# Interface changes in a modeled VHH against a DmmA-like C-terminal domain

The surface covered by the binder is a patch of strands and loops on the target, the dimethylamine monooxygenase subunit DmmA-like C-terminal domain-containing protein from *Brevibacillus*. It mixes aromatic and aliphatic side chains with polar and positively charged ones. The binder is a nanobody (VHH), a single antibody domain that makes contact through three loops, CDR1 to CDR3, and nearby framework residues. The effects on binding described here are estimates from modeled structures, which are themselves computed, and none has been tested at the bench.

Target sequence: MQKQRCVLLVDAAGEPASHELRKQLSESNLPFEVHHVGKGSLGQPGLAELLSNQQIGTYLYVYTAWDLQKPLLRLAEEAGFSDDEMECRGFGPMSKQVYCSACQEMNEVQQELELFCDFCGIHLTVSDHFSKRLQAYLGYTSIQ

Starting binder sequence: EVQLVESGGGLVQAGGSLRLSCVASGITLSGKEMAWYRQPPGNERDWVATIFDSSALYADSVKGRFTVSRDNAKNTLYLQMNSLEPEDTATYYCWDMENKIWGQGTLVTVSS

In silico complex, binder last:
Amino acid sequence: MQKQRCVLLVDAAGEPASHELRKQLSESNLPFEVHHVGKGSLGQPGLAELLSNQQIGTYLYVYTAWDLQKPLLRLAEEAGFSDDEMECRGFGPMSKQVYCSACQEMNEVQQELELFCDFCGIHLTVSDHFSKRLQAYLGYTSIQ
Amino acid sequence: EVQLVESGGGLVQAGGSLRLSCVASGITLSGKEMAWYRQPPGNERDWVATIFDSSALYADSVKGRFTVSRDNAKNTLYLQMNSLEPEDTATYYCWDMENKIWGQGTLVTVSS
């Protein structure tokens, strides 16, 4: 309970979940602001300025479509937010990247835990390991 | 400038053991996802093992016989190969998954 105040970055995909979060924050007597964002917000200096001007004790929630998560995380990190000062949640359809260990090609899946590689056809199990460097889960072969 | 150099290959009898090394320069191995592959004569490169954090994944054909590890102080990746079989005969390569860099390979020949 070291949060002094909260800032919510929300788009249309995250809006439904943000209502439950706002309810929880109000019940905890935490002051909060809601800012609606979109892809157009990423090119404007106002969002970067907003994040850079936040006081110590500000906790950041990023509740958006999956494709806004990485750019907004980058902006927040550049503004000085650390991993323990924010919670990022993606909403809506998501394609995960899965690295094929057999042929080193990237595959896209939604929520599948297994797939056949689109490039070499081998059966892959999706590992729990997410590589930040590859921006992908590891796909490997195993006996089912 | 970035190089991966494998060594430790050679001729070994079936049932024997070898330890392969992959020394990195121009990059730091600590914390990186690294892999071993092998290319049998006349065949494609096959995945052998991937190391990440303190964990590893192995191909079914080598599970229980091969162990991948690293020594961060020496910037070196290892592959310990036990209970070698003639089917393990291949050129072994280390692979930097992030930078997409192969080593030059080291030949392992397992005779029956």

Residues are numbered sequentially along each chain shown, not by an antibody scheme.

In the starting model, binder CDR1 lies near target H129, S131 and R133. E33 hydrogen-bonds to H129 and S131, while K32 sits against R133, a residue of like charge. In CDR2, F52 covers H129 and L138, and L57 covers L138 and Y140. In CDR3, W95 and M97 meet Y99, and E98 forms a salt bridge with R133. Framework residues Y37, W47 and D60 complete the contact, reaching S101, Q104, Y140, S142 and I143.

## Trial 1: E33N/L57M

This pair, one mutation in CDR1 and one in CDR2, is predicted to bind worse than the starting design, which remains the current lead. E33 hydrogen-bonds to target H129 and S131, and L57 rests on L138 and Y140. The variant's placement is not modeled reliably, so its new contacts cannot be read. Asparagine lacks glutamate's charge, which may matter here, but the two mutations are not separated.

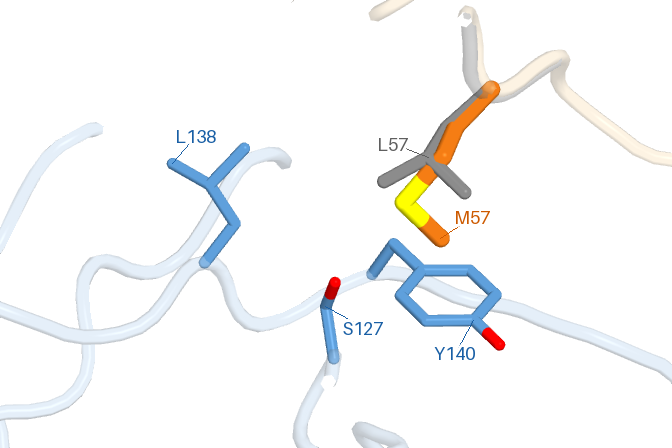
L57M laid onto the earlier design's pose, with the old side chain in gray, the new one in orange and target residues S127, L138 and Y140 in blue. Throughout, dashed lines are the polar contacts of just the one model drawn; the text counts only contacts that most of the models share.

## Trial 2: T50S/F52Y/L57I

These three CDR2 mutations together rank worse, and the current lead is unchanged. F52 covers target H129 and L138, L57 covers L138 and Y140, and T50 makes only slight contact with S101 and L138. The replacements are close in size to the originals, yet the model gives no dependable pose for them. The contacts therefore do not explain the result.

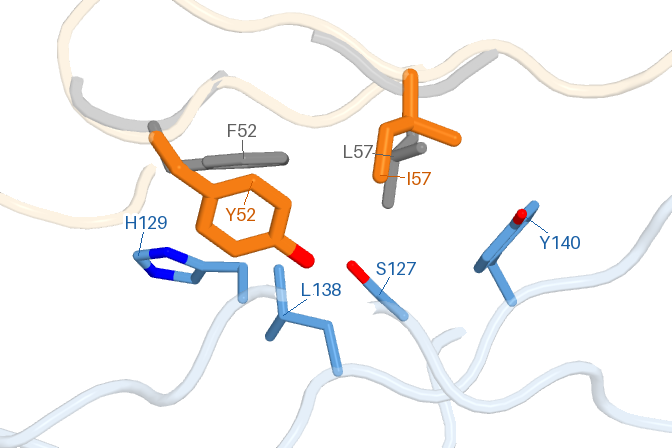
F52Y and L57I laid onto the earlier design's pose, near target residues S127, H129, L138 and Y140.

## Trial 3: K32R/S55N

This combination of a CDR1 and a CDR2 mutation is computed to be favorable, and it becomes the current lead. R32 still rests against target R133, with the same like-charge proximity as K32. Neither S55 nor N55 makes a steady target contact. The listed contacts are thus unchanged at both positions and do not show where the gain comes from.

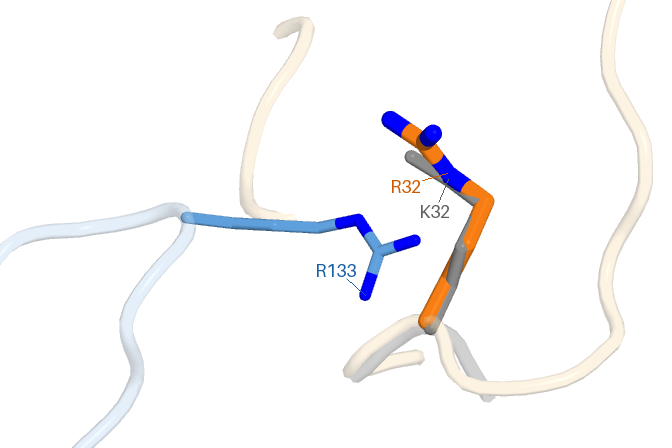
K32R beside target residue R133.

## Trial 4: R32A/F52L/D53S/M97W

Spread over all three CDRs, these mutations are expected to reduce affinity strongly, so the current lead stays. R32 packs against target R133, F52 against H129 and L138, and M97 against Y99 and L134; D53 only grazes H129. No trustworthy pose emerges for the variant. Tryptophan is much bulkier than methionine and may fit poorly at position 97, though three other changes accompany it.

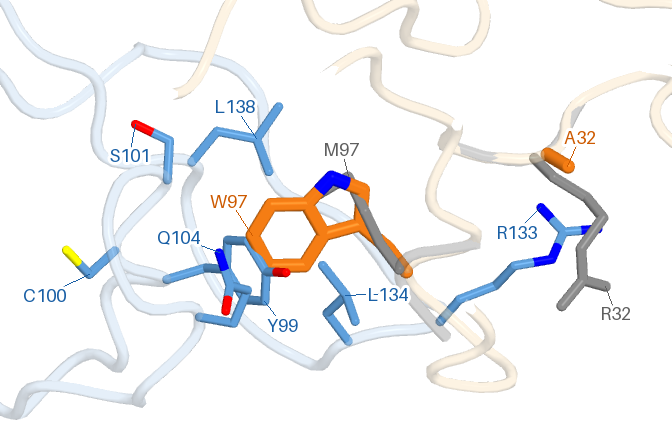
M97W and R32A laid onto the earlier design's pose, near target residues including Y99, Q104, R133 and L134.

## Trial 5: S30M/F52V/L57T/M97I

The set is predicted to bind much worse than the current lead, which is retained. S30 makes marginal contact with target R133. F52 and L57 share L138, and M97 covers Y99 and L134. The model cannot place the variant with confidence. Valine and threonine are smaller than the residues they replace, so a loss of nonpolar coverage in CDR2 is a plausible contributor.

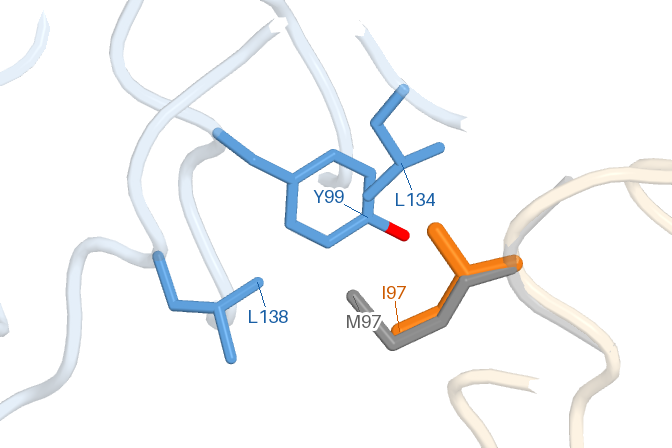
M97I laid onto the earlier design's pose, near target residues Y99, L134 and L138.

## Trial 6: S30K/G31N/E33P/F52L

These mutations rank about level with the current lead and are not carried forward. P33 loses the hydrogen bonds of E33 to target H129 and S131, packing on R133 and L134 instead. N31 loses the backbone hydrogen bond that G31 makes to R133. L52 still covers H129 but trades L138 for S131, while K30 remains marginal. Elsewhere, T50 packs on L138 and N55 hydrogen-bonds to H129. These gains and losses may roughly cancel.

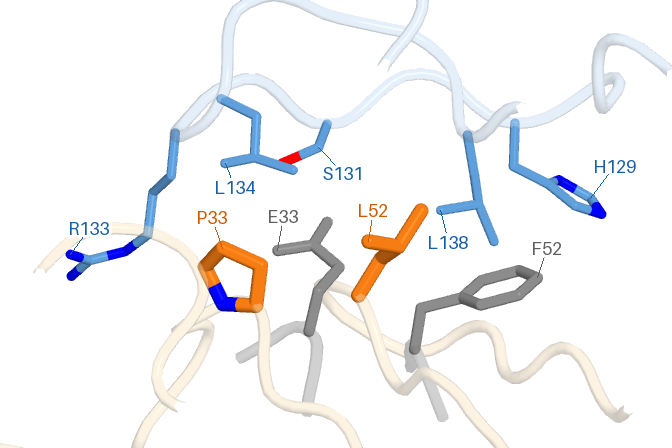
E33P and F52L near target residues H129, S131, R133, L134 and L138.

## Trial 7: E33D/F52W/L57Y

This trio is expected to enhance affinity by a large margin, and it becomes the current lead. W52 spreads over target Y99, H129, S131, L134, A136, Y137 and L138, and its side chain hydrogen-bonds to the backbone of H129 and A136. Y57 keeps L138 and Y140, adds S127, and hydrogen-bonds to H129. D33 keeps the hydrogen bond to S131, loses the one to H129, and packs on L134.

Nearby, N55 now hydrogen-bonds to H129, T50 reaches L138 and D53 reaches F130. E98 stops packing on R133 but keeps its salt bridge. The larger aromatic surface in CDR2 probably helps, although the trial does not divide the credit.

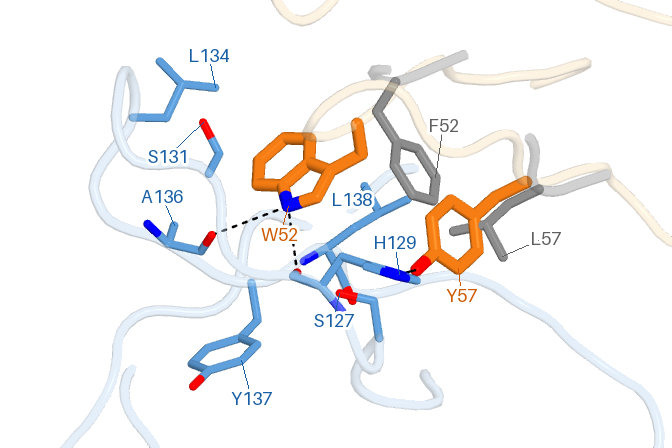
E33D's partners F52W and L57Y near target residues including H129, L134, A136, Y137 and L138.

## Trial 8: W52F/N55A/Y57M/E98D

Together these are computed to be strongly unfavorable, and the current lead stands. F52 keeps target H129, S131 and L138 but gives up the rest of W52's contacts, including its hydrogen bonds. A55 and M57 each lose a hydrogen bond to H129, though M57 keeps its packing. D98 preserves the salt bridge with R133. The smaller ring at position 52 is a likely part of the loss, alongside the missing polar contacts.

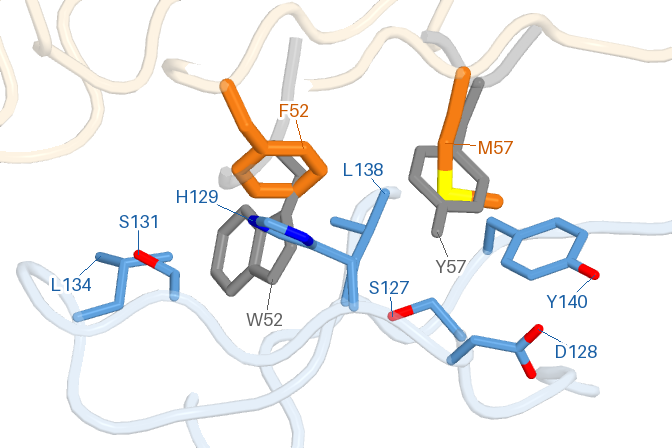
W52F and Y57M near target residues including S127, H129, S131, L134 and L138.

## Trial 9: R32K/N55I/Y57M

The combination is predicted to bind worse, leaving the current lead in place. K32 remains near target R133 but no longer packs on it. I55 still touches H129, and M57 still covers S127, L138 and Y140, but both lose their hydrogen bonds to H129. D53 gains contact with S131. Since neither isoleucine nor methionine has a polar side-chain group to replace those bonds, their loss may contribute.

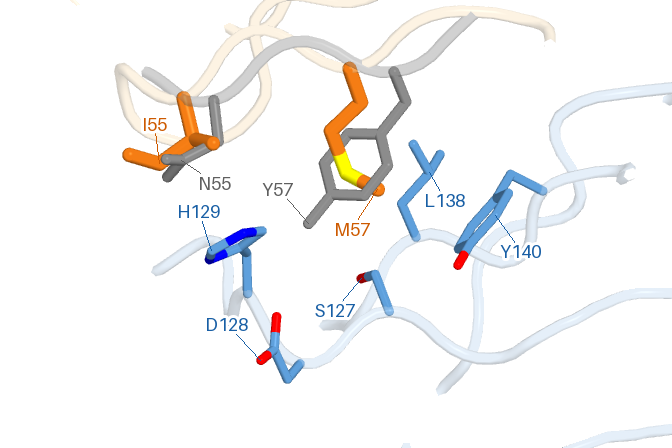
Y57M and N55I near target residues S127, D128, H129, L138 and Y140.

## Trial 10: D33E/Y57F/Y58D/E98S

With one mutation in CDR1, two in CDR2 and one in CDR3, this variant ranks much worse and is set aside. In the current lead, D33 hydrogen-bonds to target S131, Y57 to H129, and E98 forms a salt bridge with R133; Y58 only brushes T141. The variant lacks a dependable pose. Serine has no charge with which to pair with R133, a probable cost at position 98 among the four changes.

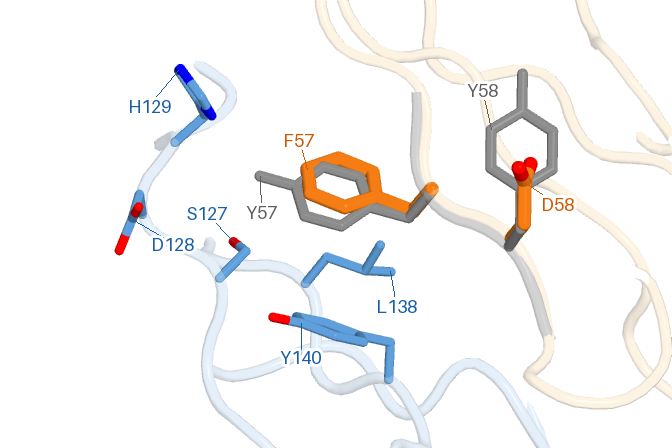
Y57F and Y58D laid onto the earlier design's pose, near target residues S127, D128, H129, L138 and Y140.

## Trial 11: G31L/R32Y/D33S/E98L

These CDR1 and CDR3 mutations are expected to reduce affinity sharply, and the current lead does not change. G31 sits at the edge of target R133, R32 packs on it, and E98 pairs with it. D33 bonds to S131 and packs on L134. How the variant would sit is unresolved. Replacing two acids with neutral residues near R133 may weaken charge pairing, but the mutations cannot be judged individually.

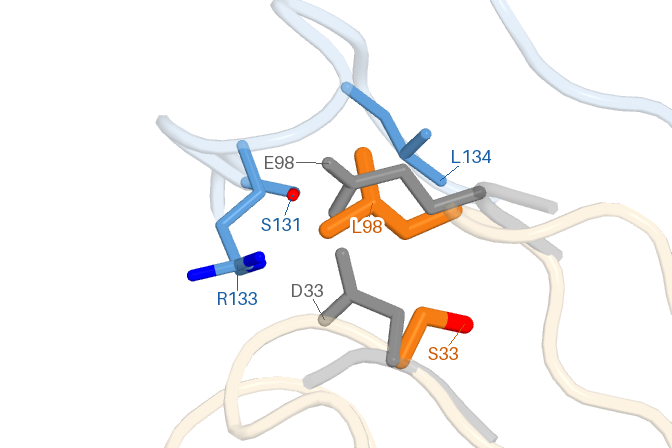
E98L and D33S laid onto the earlier design's pose, near target residues S131, R133 and L134.

## Trial 12: W52F/N55S/Y57L

All in CDR2, these mutations are predicted to bind far worse than the current lead, which is kept. F52 retains only target H129 and L138 from W52's broad footprint. S55 barely reaches H129, and L57 keeps L138 and Y140 but loses S127 and the hydrogen bond to H129. D53 also loses F130. Reduced aromatic surface is a reasonable explanation, with lost hydrogen bonding as a second candidate.

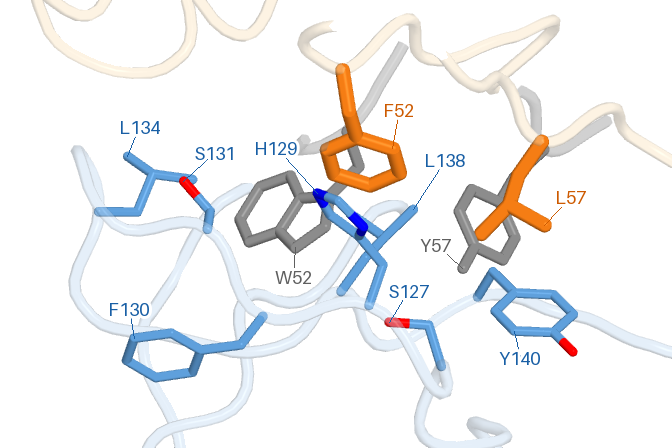
W52F and Y57L near target residues including S127, H129, L134, L138 and Y140.

## Trial 13: D33T/N55D/Y57R

This set is computed to be highly unfavorable, so the current lead persists. D33 bonds to target S131, N55 to H129, and Y57 to H129 while covering S127, L138 and Y140. The modeled position of the variant is too uncertain to list replacements for these contacts. Arginine substitutes a charged, flexible chain for an aromatic ring, which may suit L138 and Y140 less well.

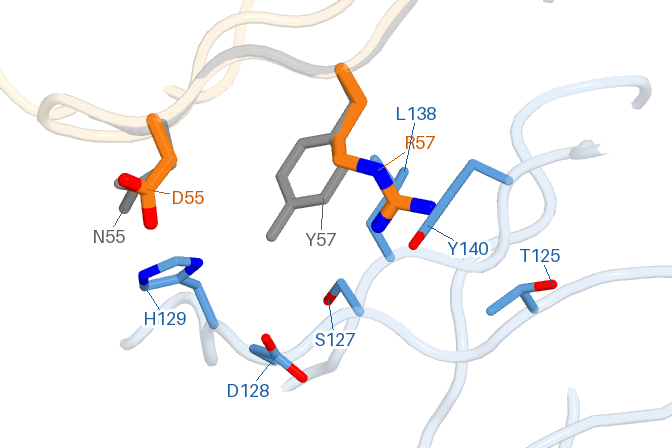
Y57R and N55D laid onto the earlier design's pose, near target residues including S127, H129, L138 and Y140.

## Trial 14: D33E/Y57Q

The pair ranks much worse, and the current lead remains. D33 hydrogen-bonds to target S131 and packs on L134; Y57 combines packing on S127, L138 and Y140 with a hydrogen bond to H129. Neither replacement has a reliably modeled position. Glutamine is polar but has no aromatic ring, so weaker packing at position 57 is one possibility. The effect of the longer acid at position 33 is not isolated.

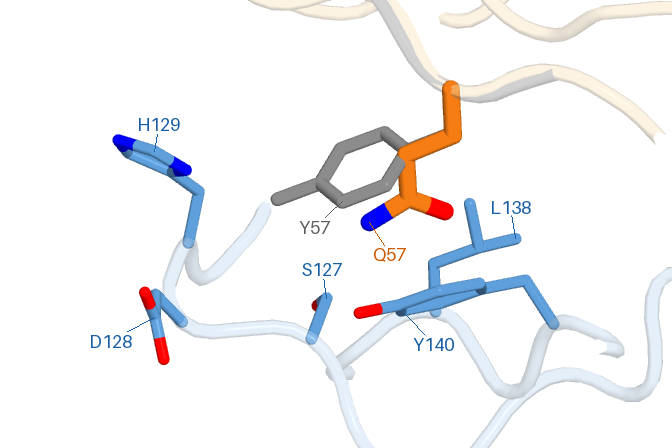
Y57Q laid onto the earlier design's pose, near target residues S127, D128, H129, L138 and Y140.

## Trial 15: S30D/S54D/A56T/W95Y

This combination is predicted to bind better and becomes the current lead. Y95 keeps W95's packing on target Q104 but loses its hydrogen bond to Y99. M97 now makes a backbone hydrogen bond to Y99 while giving up L134, which E98 picks up. D53 also gains S131. Positions 30, 54 and 56 make no steady target contact before or after. The contact changes are mixed and do not identify the source of the gain.

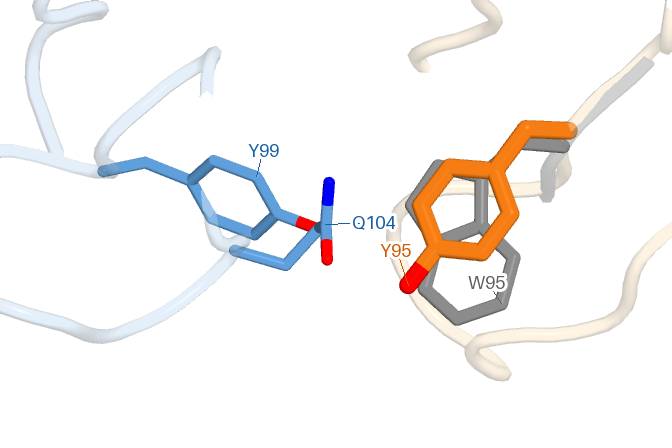
W95Y near target residues Y99 and Q104.

## Trial 16: R32E/D53S/Y58I/Y95R

These mutations are expected to reduce affinity greatly, and the current lead is retained. E32 gains a salt bridge with target R133, and G31 regains a backbone hydrogen bond to it. S53 exchanges D53's packing on F130 and S131 for a hydrogen bond to the backbone of F130. I58 loses slight contact with T141. R95 barely meets Y99 and Q104, and M97 loses its backbone bond to Y99. Replacing the tyrosine ring with a charged chain may weaken the CDR3 contact enough to outweigh the new salt bridge.

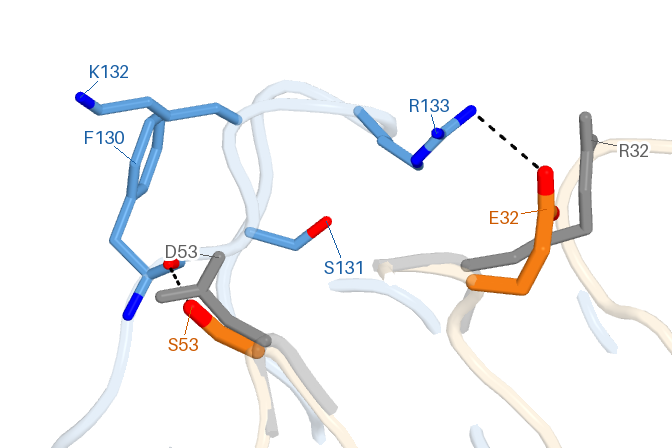
D53S and R32E near target residues F130, S131, K132 and R133.

## The resulting design

The overall best is the lead from trial 15, predicted to bind much better than the starting design. Its modeled interface carries moderate confidence.

Final binder sequence: EVQLVESGGGLVQAGGSLRLSCVASGITLDGRDMAWYRQPPGNERDWVATIWDDNTYYADSVKGRFTVSRDNAKNTLYLQMNSLEPEDTATYYCYDMENKIWGQGTLVTVSS

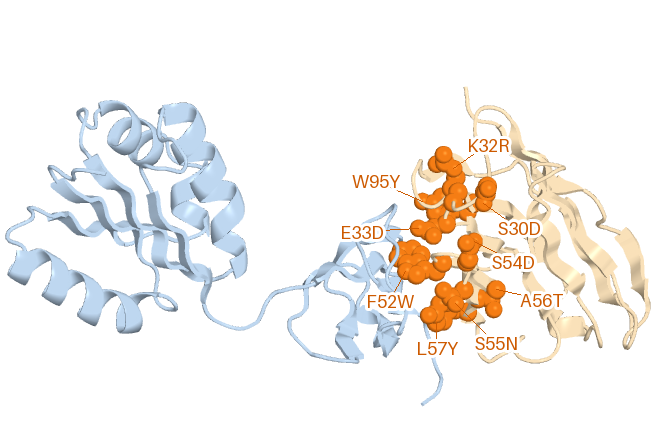
The whole final complex, with the target in pale blue, the binder in pale orange and side chains that differ from the start as orange spheres.

## What this target wants from a binder

The predictions favor a broad aromatic center in CDR2. W52 covers target Y99, S131, L134, A136, Y137 and L138, and Y57 pairs ring packing on L138 and Y140 with hydrogen bonding near H129. Both arrive in the same strongly favorable trial. Sets that return position 52 to phenylalanine, or replace Y57 with methionine, leucine, phenylalanine, glutamine or arginine, all rank worse. Small or nonaromatic residues at these positions are best avoided, although no trial tests either one alone.

Beside them, N55 offers a polar side chain to H129; alanine, serine, isoleucine and aspartate appear there only in losing sets. At position 33, the favored choice is a short acid, D33, facing S131 and L134. E98 suits R133 by opposite charge. Aspartate keeps that salt bridge but belongs to an unfavorable group, so charge alone may not be enough.

Position 32 calls for caution. R32 is favored despite its like charge near R133, and E32 ranks within a much worse set despite its salt bridge. In CDR3, Y95 against Q104 and M97 against Y99 belong to the best design, while arginine at 95 and tryptophan or isoleucine at 97 occur in strongly unfavorable sets. Y37, W47 and D60 stay constant throughout, so their contacts are worth keeping but their importance is untested. Because every trial combines mutations, these are preferences for whole combinations, not measured contributions of single residues.